The chemical problem at this site on L-rhamnose 1-epimerase was how to cover the aromatic and proline rings of a mostly helical surface while accommodating the acidic side chains and the arginine among them.

Target sequence: MQRIAQVARLLPELREQYLALHSEVWPGVESTLRAAHIRNYSIFLHGDMLFAYYEYHGQDFAADLDTIKDDPETQRWWTFTDPCQVPWPDSATGSRWADLPEIWHLGDDPSPTAEES

Starting antibody Fv: VH: EVQLVQSGAEVKKPGESLKISCKGSGYTSTRVIIGWVRQMPGKGLEWMGDILPSVGMATYSEKFKVQVTISADKSISTAYLQWSSLKASDTAMYYCAREGEEEETGPAFLLDYWGQGTLVTVSS VL: DIVMTQTPLSLSVTPGQPASISCRSSQSLLYGETDNYLHWYLQKPGQSPQLLIYKASNRFSGVPDRFSGSGSGTDFTLKISRVEAEDVGVYYCSQTRPPTITFGQGTKVEIK

Structure prediction before any mutation:
């Protein structure tokens, strides 16, 4: 399992449109993400900054990302969300989302051992 | 029964503004997108752009991006196509059409139901 | 934009004879293994366009079975097994690969 964190910036004049889009994400977009083995996907907002977090539970992340990129409903969804965001300033590719390195992680509590007879 | 009903024919002079409408009925989905298609006299079909009325966001063909404004009023299920200053070259038939999910077609973003068309004539 | 090219641009057909229209795209329209985002429309004289075939080969509701579509990737064909008088009009192929929609130039079908 991999944890992914990303940051992006909203255009201030399109913030409300971005929020409205995410108040009812399209079912095909959601099912495509689940089929690509993505779990616990959240987007957080502070000012004009977006922070995304998700967990990947698959075996071939690059291949699963390609299935997302190839999905027509997801592509159509991006035609509405992409204009709301600006390219991240330091991105070499002009990508709207920048990956964030994980610097610390608290693991799960150890579970008590079940009694066995 | 999905229906798209467009406003009536328009006769205008160059430089005048115009806003034509497309009222949809027979569907309840908030994901429905309404597209606009131009057909110049004796010519083929050209997609101009579309709008997601629930959010009010439009996408434009590069050719039409600065020539028209696409808008919507979701409270009355109506999309609009608007010119600030008409030219004689804007004379054409304008269709609206639905780009939606249908159970039969799935997510294909095709133009499944079309309005009757609005003829716009721009002449002196 | 993805360019759609139709051939022929005009077609005269004797009633009861087959007709075939070709459509080529400048880029592949295939998604996954089988989904081609290529559609066919008929615009009868004086009418709005109407959907005939979606995703290359699927007949839309109410379309007669004499219409069939085939092809994949960049090359597509619409066939009418026996042309009837009501089939006259202009046939358009269209692609819906986001973010844009584009149409072929149209093929005018007439009865000889």
């Amino acid at each position: 399992m991999q944890r992914i964190a990303q940051v992006a910036r909203l255009l201030p004049e399109l913030r409300e449109q971005y929020l409205a889009l995410h108040s009812e994400v399209w079912p095909g977009v959601e099912s495509t993400l689940r089929a690509a083995h993505i779990r616990n996907y959240s987007i957080f907002l502070h000012g004009d900054m977006l922070f995304a977090y998700y967990e990947y539970h698959g075996q071939d992340f690059a291949a699963d990302l390609d299935t997302i990129k190839d999905d027509p409903e997801t592509q159509r969804w991006w035609t509405f969300t992409d204009p709301c965001q600006v390219p991240w300033p330091d991105s070499a590719t002009g990508s709207r989302w920048a990956d964030l390195p994980e610097i610390w992680h608290l693991g799960d509590d150890p579970s008590p051992t079940a009694e066995e007879s | 029964e999905v229906q798209l009903v467009q406003s009536g024919a328009e006769v205008k002079k160059p430089g005048e503004s115009l806003k034509i409408s497309c009222k949809g009925s027979g569907y309840t989905s908030t994901r429905v997108i309404i597209g606009w298609v131009r057909q110049m006299p004796g010519k083929g079909l050209e997609w101009m752009g579309d709008i997601l009325p629930s959010v009010g966001m439009a996408t434009y063909s590069e050719k039409f991006k600065v020539q028209v404004t696409i808008s919507a009023d979701k409270s009355i299920s109506t999309a609009y196509l608007q010119w600030s200053s008409l030219k004689a070259s804007d004379t054409a038939m304008y269709y609206c059409a639905r780009e939606g999910e249908e159970e039969e077609t799935g997510p294909a973003f095709l133009l499944d139901y079309w309005g009757q068309g609005t003829l716009v004539t721009v002449s002196s | 934009d993805i360019v759609m090219t139709q051939t022929p641009l005009s077609l005269s057909v004797t009633p009861g004879q087959p007709a075939s229209i070709s459509c080529r795209s400048s880029q592949s329209l295939l998604y996954g293994e089988t989904d081609n985002y290529l559609h066919w429309y008929l615009q009868k004289p004086g009418q709005s366009p109407q959907l005939l075939i979606y995703k290359a080969s699927n007949r839309f509701s109410g379309v007669p079975d004499r219409f069939s579509g085939s092809g994949s990737g960049t090359d597509f064909t619409l066939k009418i097994s026996r042309v009837e008088a009501e089939d006259v009009g202009v046939y358009y192929c269209s692609q819906t690969r986001p973010p844009t929609i584009t149409f072929g130039q149209g093929t005018k079908v007439e009865i000889k």

Every structure and binding verdict here came from computation, with no experimental measurement. Antibody residues are marked heavy or light and numbered sequentially along each chain; unmarked residues are the target's. The parent sequence means the best design up to that point.

## Mutant 1

The changes were heavy T59→Y + heavy E101→K + heavy P107→N. The threonine had grazed R76, T79 and F80, while the glutamate sat near the like-charged E73 and the proline rested against it. With these changes, the binder was predicted to grip about the same, so the parent sequence stayed. The tyrosine met T79, the lysine found no steady partner, and the asparagine hydrogen-bonded to E73, without net benefit.

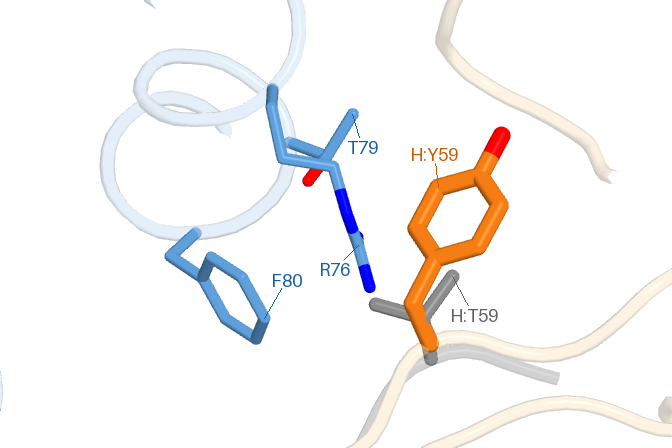
Heavy T59→Y near R76, T79 and F80, with the old side chain gray, the new one orange and target residues blue. Throughout, dashed lines are the polar contacts of just the one model drawn; a bond that most other predictions lack is treated as absent in the text.

## Mutant 2

Heavy R31→L + heavy F109→K + light Y31→N replaced residues touching W26/P27, E73/R76 and D70/D71/P72, respectively. Predicted affinity declined. The leucine kept only W26, the lysine skimmed R76, and the asparagine hydrogen-bonded to Q75 and the D70 backbone. Losing aromatic cover, plus the R76 salt bridges from heavy D50 and heavy E99, may have outweighed the new polar contacts.

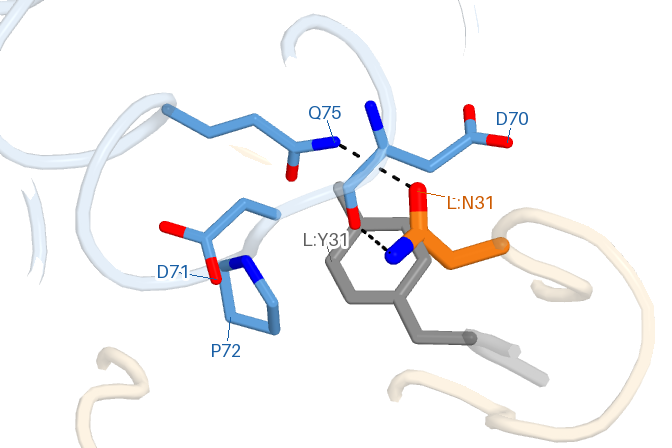
Light Y31→N beside D70, D71, P72 and Q75.

## Mutant 3

Heavy T59→W alone enlarged the residue grazing R76, T79 and F80. Modelled engagement of the target waned. The tryptophan lay against T79, but was perhaps too bulky for this spot.

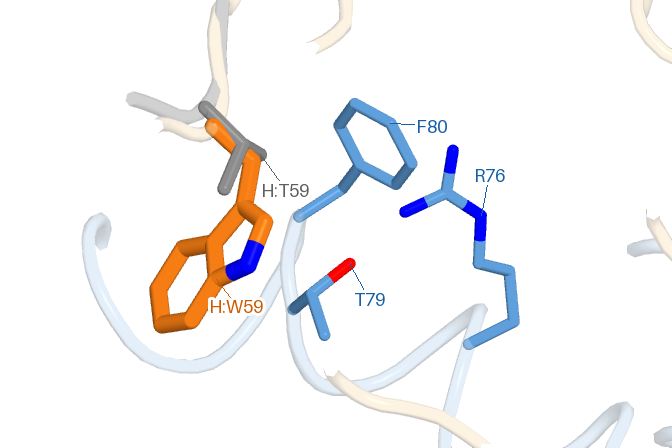
Heavy T59→W beside R76, T79 and F80.

## Mutant 4

Heavy D50→N neutralized a salt-bridge partner of R76. Following this change, the binder was expected to bind about as strongly as before. The asparagine only brushed R76 and F80, suggesting that the bridge was dispensable.

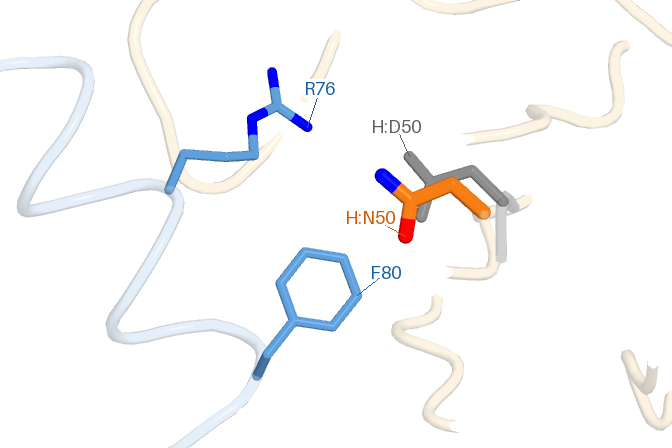
Heavy D50→N near R76 and F80.

## Mutant 5

Light E33→S altered a CDR-L1 residue with no lasting target contact. Afterward, the modelled binder held on about as tightly as the parent sequence, still the starting design. Serine made no lasting contact either, which probably explained the indifference.

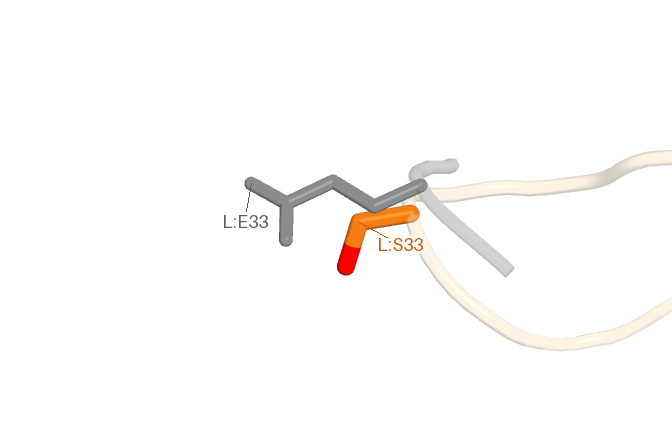
Light E33→S, with no target residue near enough to draw.

## Mutant 6

Heavy P107→R replaced the CDR-H3 proline resting on E73. With it, the binder was predicted to grip better, and this became the parent sequence. The arginine reached both W26 and E73, and heavy E101 no longer sat close to E73. A long, positive side chain plausibly suited this aromatic and acidic patch.

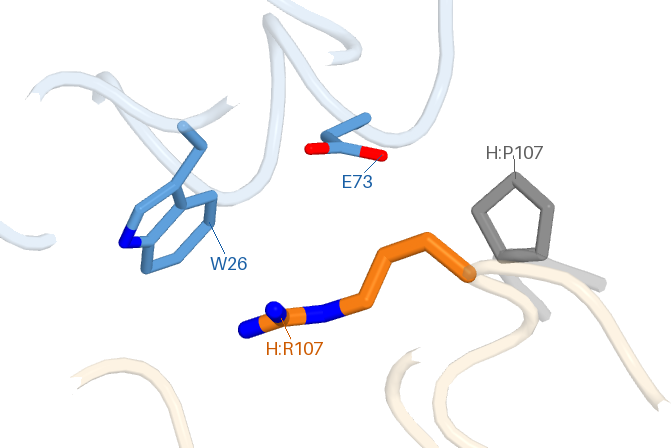
Heavy P107→R beside W26 and E73.

## Mutant 7

Next came heavy I33→L + heavy L111→P + light P98→K. The isoleucine had touched W26 and F80, the leucine nothing consistently, and the proline P72, Q75 and R76. Computed affinity improved, and all three changes were carried forward.

Heavy L33 lay against R76 and F80, light K98 hydrogen-bonded through its backbone to R76, and heavy P111 stayed off the target. Heavy R107 gained a salt bridge to E73, while heavy D50 and heavy E99 lost theirs to R76. The loops may have settled better, though no single change could be credited.

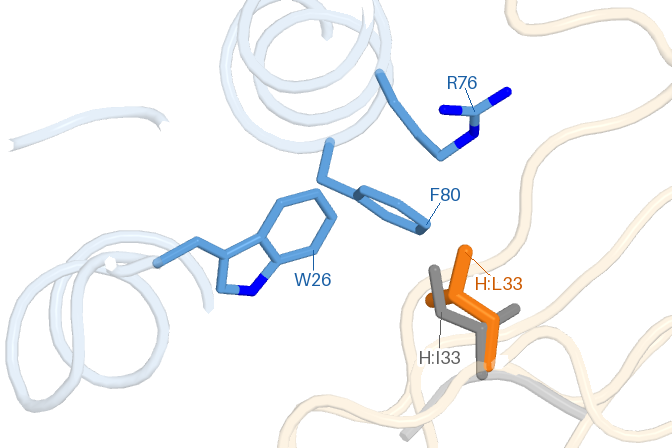
Heavy I33→L among W26, R76 and F80.

## Mutant 8

Heavy L33→W + heavy R107→F + light Y37→V replaced the leucine on R76 and F80, the arginine on P27 and E73, and the tyrosine on P72. Predicted engagement fell sharply. The tryptophan contacted W26 and R76 but left F80, and neither other newcomer held a contact. Uncovering rings and breaking the E73 salt bridge probably both hurt.

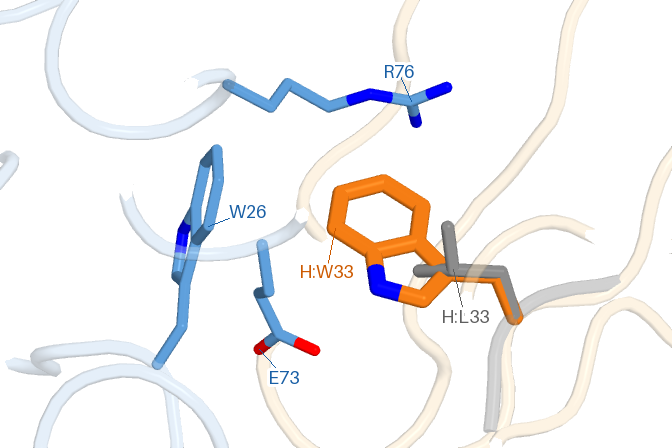
Heavy L33→W near W26, E73 and R76, with the old binder overlaid on the new pose.

## Mutant 9

This combined heavy L33→A + heavy T59→I + light T96→D + light P99→Y. The heavy residues had covered R76/F80 and T79/F80; light T96 had made a backbone hydrogen bond to R76, and light P99 had spanned Q75, R76 and T79. Following these changes, predicted binding was much weaker. The isoleucine preserved its contacts, but the alanine scarcely reached R76, the aspartate disengaged, and the tyrosine kept only T79. Restored salt bridges to R76 apparently could not replace that fit.

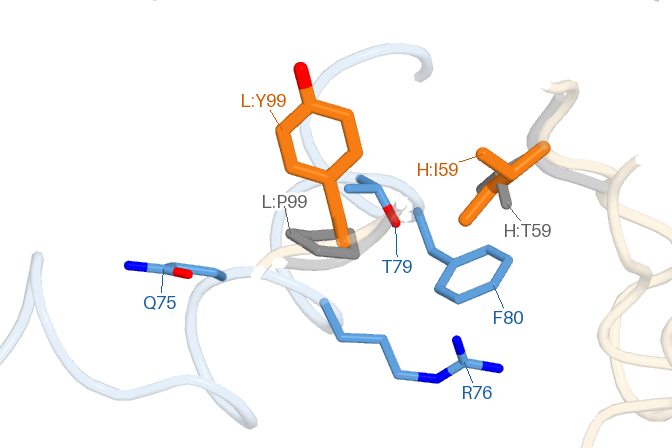
Light P99→Y and heavy T59→I beside Q75, R76, T79 and F80.

## Mutant 10

The changes were heavy V55→H + light Y31→A + light Y37→W + light P99→N. The originals had touched Q17/A20/L21, D70/D71/P72, P72 and Q75/R76/T79, respectively. Afterward, the modelled binder held on far more loosely than the parent sequence. The alanine retained only P72, while the others kept their neighbors. Packing on C84, F80 and R76 also thinned elsewhere, so the damage may have been distributed.

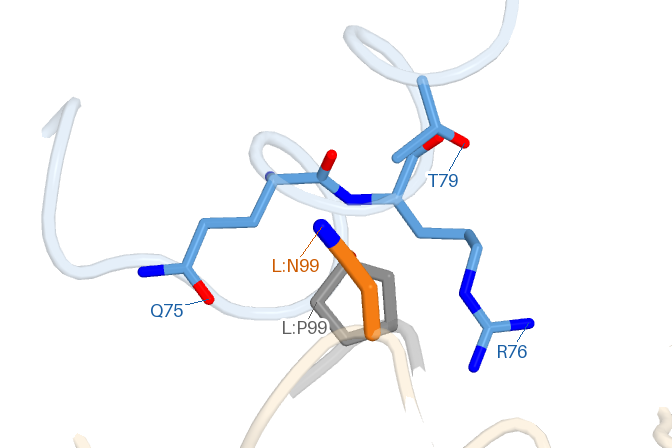
Light P99→N near Q75, R76 and T79.

## Mutant 11

Heavy L52→I + heavy E101→D + light Y31→K changed a leucine on F80, a glutamate without a steady partner, and the tyrosine over D70, D71 and P72. The predicted grip was about the same, and the parent sequence stayed. The isoleucine kept F80, the aspartate grazed P27, and the lysine lay along D71 and P72, probably preserving enough packing.

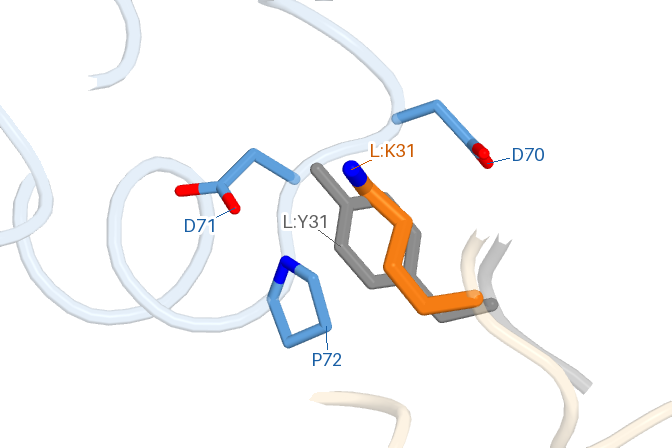
Light Y31→K beside D70, D71 and P72.

## Mutant 12

Heavy L33→Y + heavy T59→S + light Y31→R replaced residues on R76/F80, T79/F80 and D70/D71/P72. Computed affinity declined steeply. The tyrosine added W26 and the arginine formed a salt bridge with D71, but the serine hardly reached T79, and heavy T30 lost its hydrogen bond to E24. These contacts did not readily explain so large a drop.

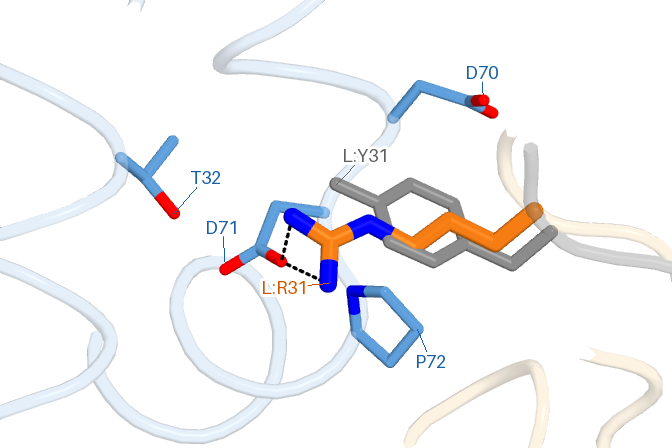
Light Y31→R near T32, D70, D71 and P72.

## Mutant 13

In heavy R31→E + heavy L33→S + light R97→I, the heavy arginine had paired with E24 and covered W26 and P27. The leucine had touched R76 and F80, and the light arginine had paired with D70 and leaned on P72. Predicted engagement waned. The glutamate kept W26 but sat near E73, while the serine and isoleucine made only glancing contacts. Repulsion and lost packing were both plausible causes.

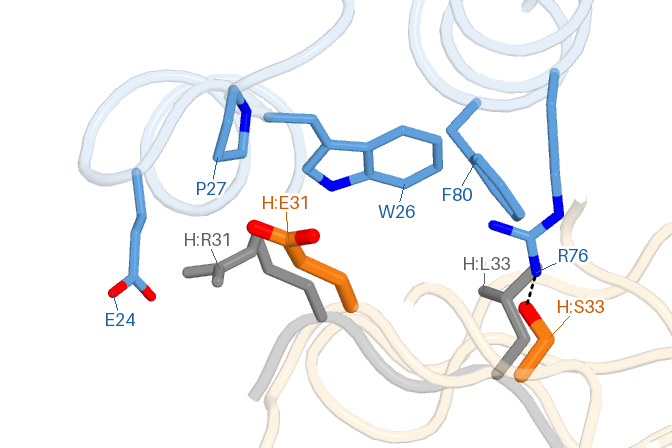
Heavy R31→E and heavy L33→S near E24, W26, P27, R76 and F80.

## Mutant 14

Heavy E99→L + heavy A108→Y + heavy L110→G + light R97→F changed both CDR3 loops. The glutamate and leucine had lacked steady contacts, the alanine had brushed R76, and the arginine had engaged D70 and P72. Following these changes, the binder was predicted to bind more strongly, and all four were kept.

Heavy L99 settled against R76, heavy Y108 covered W26 and hydrogen-bonded through its backbone to E73, and light F97 lay on P72. Heavy G110 stayed off the target, while heavy R107 traded its E73 salt bridge for hydrogen bonds to S31 and the G28 backbone. Added nonpolar contact probably helped, though no change was tested alone.

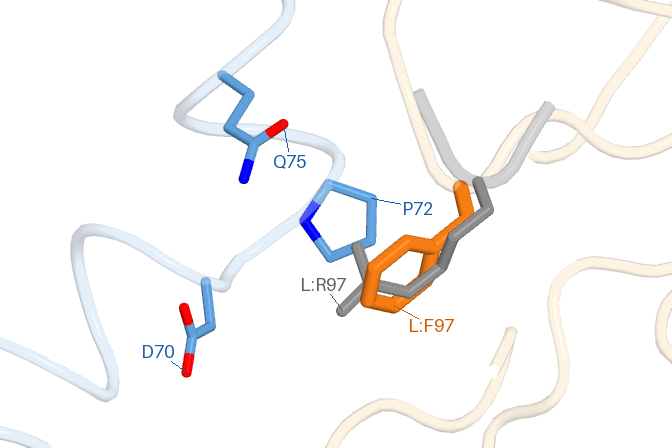
Light R97→F beside D70, P72 and Q75.

## What the predictions favored

Mutant 14, which inherited the changes of mutants 6 and 7, was best overall. It ranked far above the start, with a confidently predicted interface.

Final sequence: VH: EVQLVQSGAEVKKPGESLKISCKGSGYTSTRVLIGWVRQMPGKGLEWMGDILPSVGMATYSEKFKVQVTISADKSISTAYLQWSSLKASDTAMYYCARLGEEEETGRYFGPDYWGQGTLVTVSS VL: DIVMTQTPLSLSVTPGQPASISCRSSQSLLYGETDNYLHWYLQKPGQSPQLLIYKASNRFSGVPDRFSGSGSGTDFTLKISRVEAEDVGVYYCSQTFKPTITFGQGTKVEIK

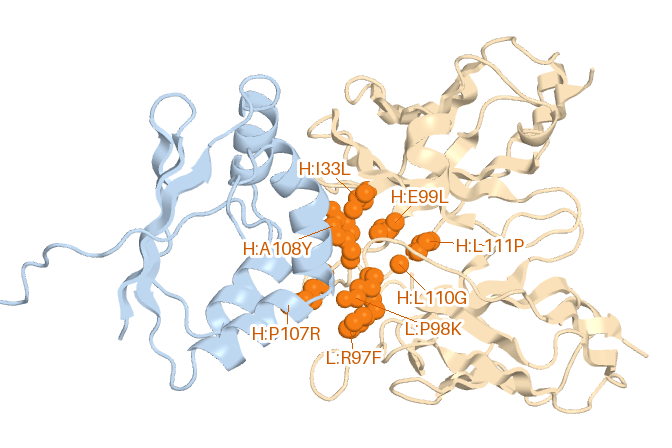
The final complex, with the target pale blue, the binder pale orange and side chains differing from the start as orange spheres.

The predictions favored medium-sized nonpolar side chains around F80, supplied by heavy L33, heavy L52 and heavy M57, with heavy V55 on Q17, A20 and L21. Aromatics covered the other rings: heavy Y108 on W26, and light Y31, light Y37 and light F97 on P72. Around R76, packing from heavy L99 and light P99, plus backbone hydrogen bonds, appeared more useful than salt bridges. Arginine at heavy 107, finally paired with D71, was the only benefit isolated by a single change.

The clearest thing to avoid was tryptophan at heavy 59. Combined changes also argued, less directly, against tiny or aromatic residues at heavy 33, an acid at heavy 31, small replacements for the light-chain tyrosines on P72, and giving up light P99.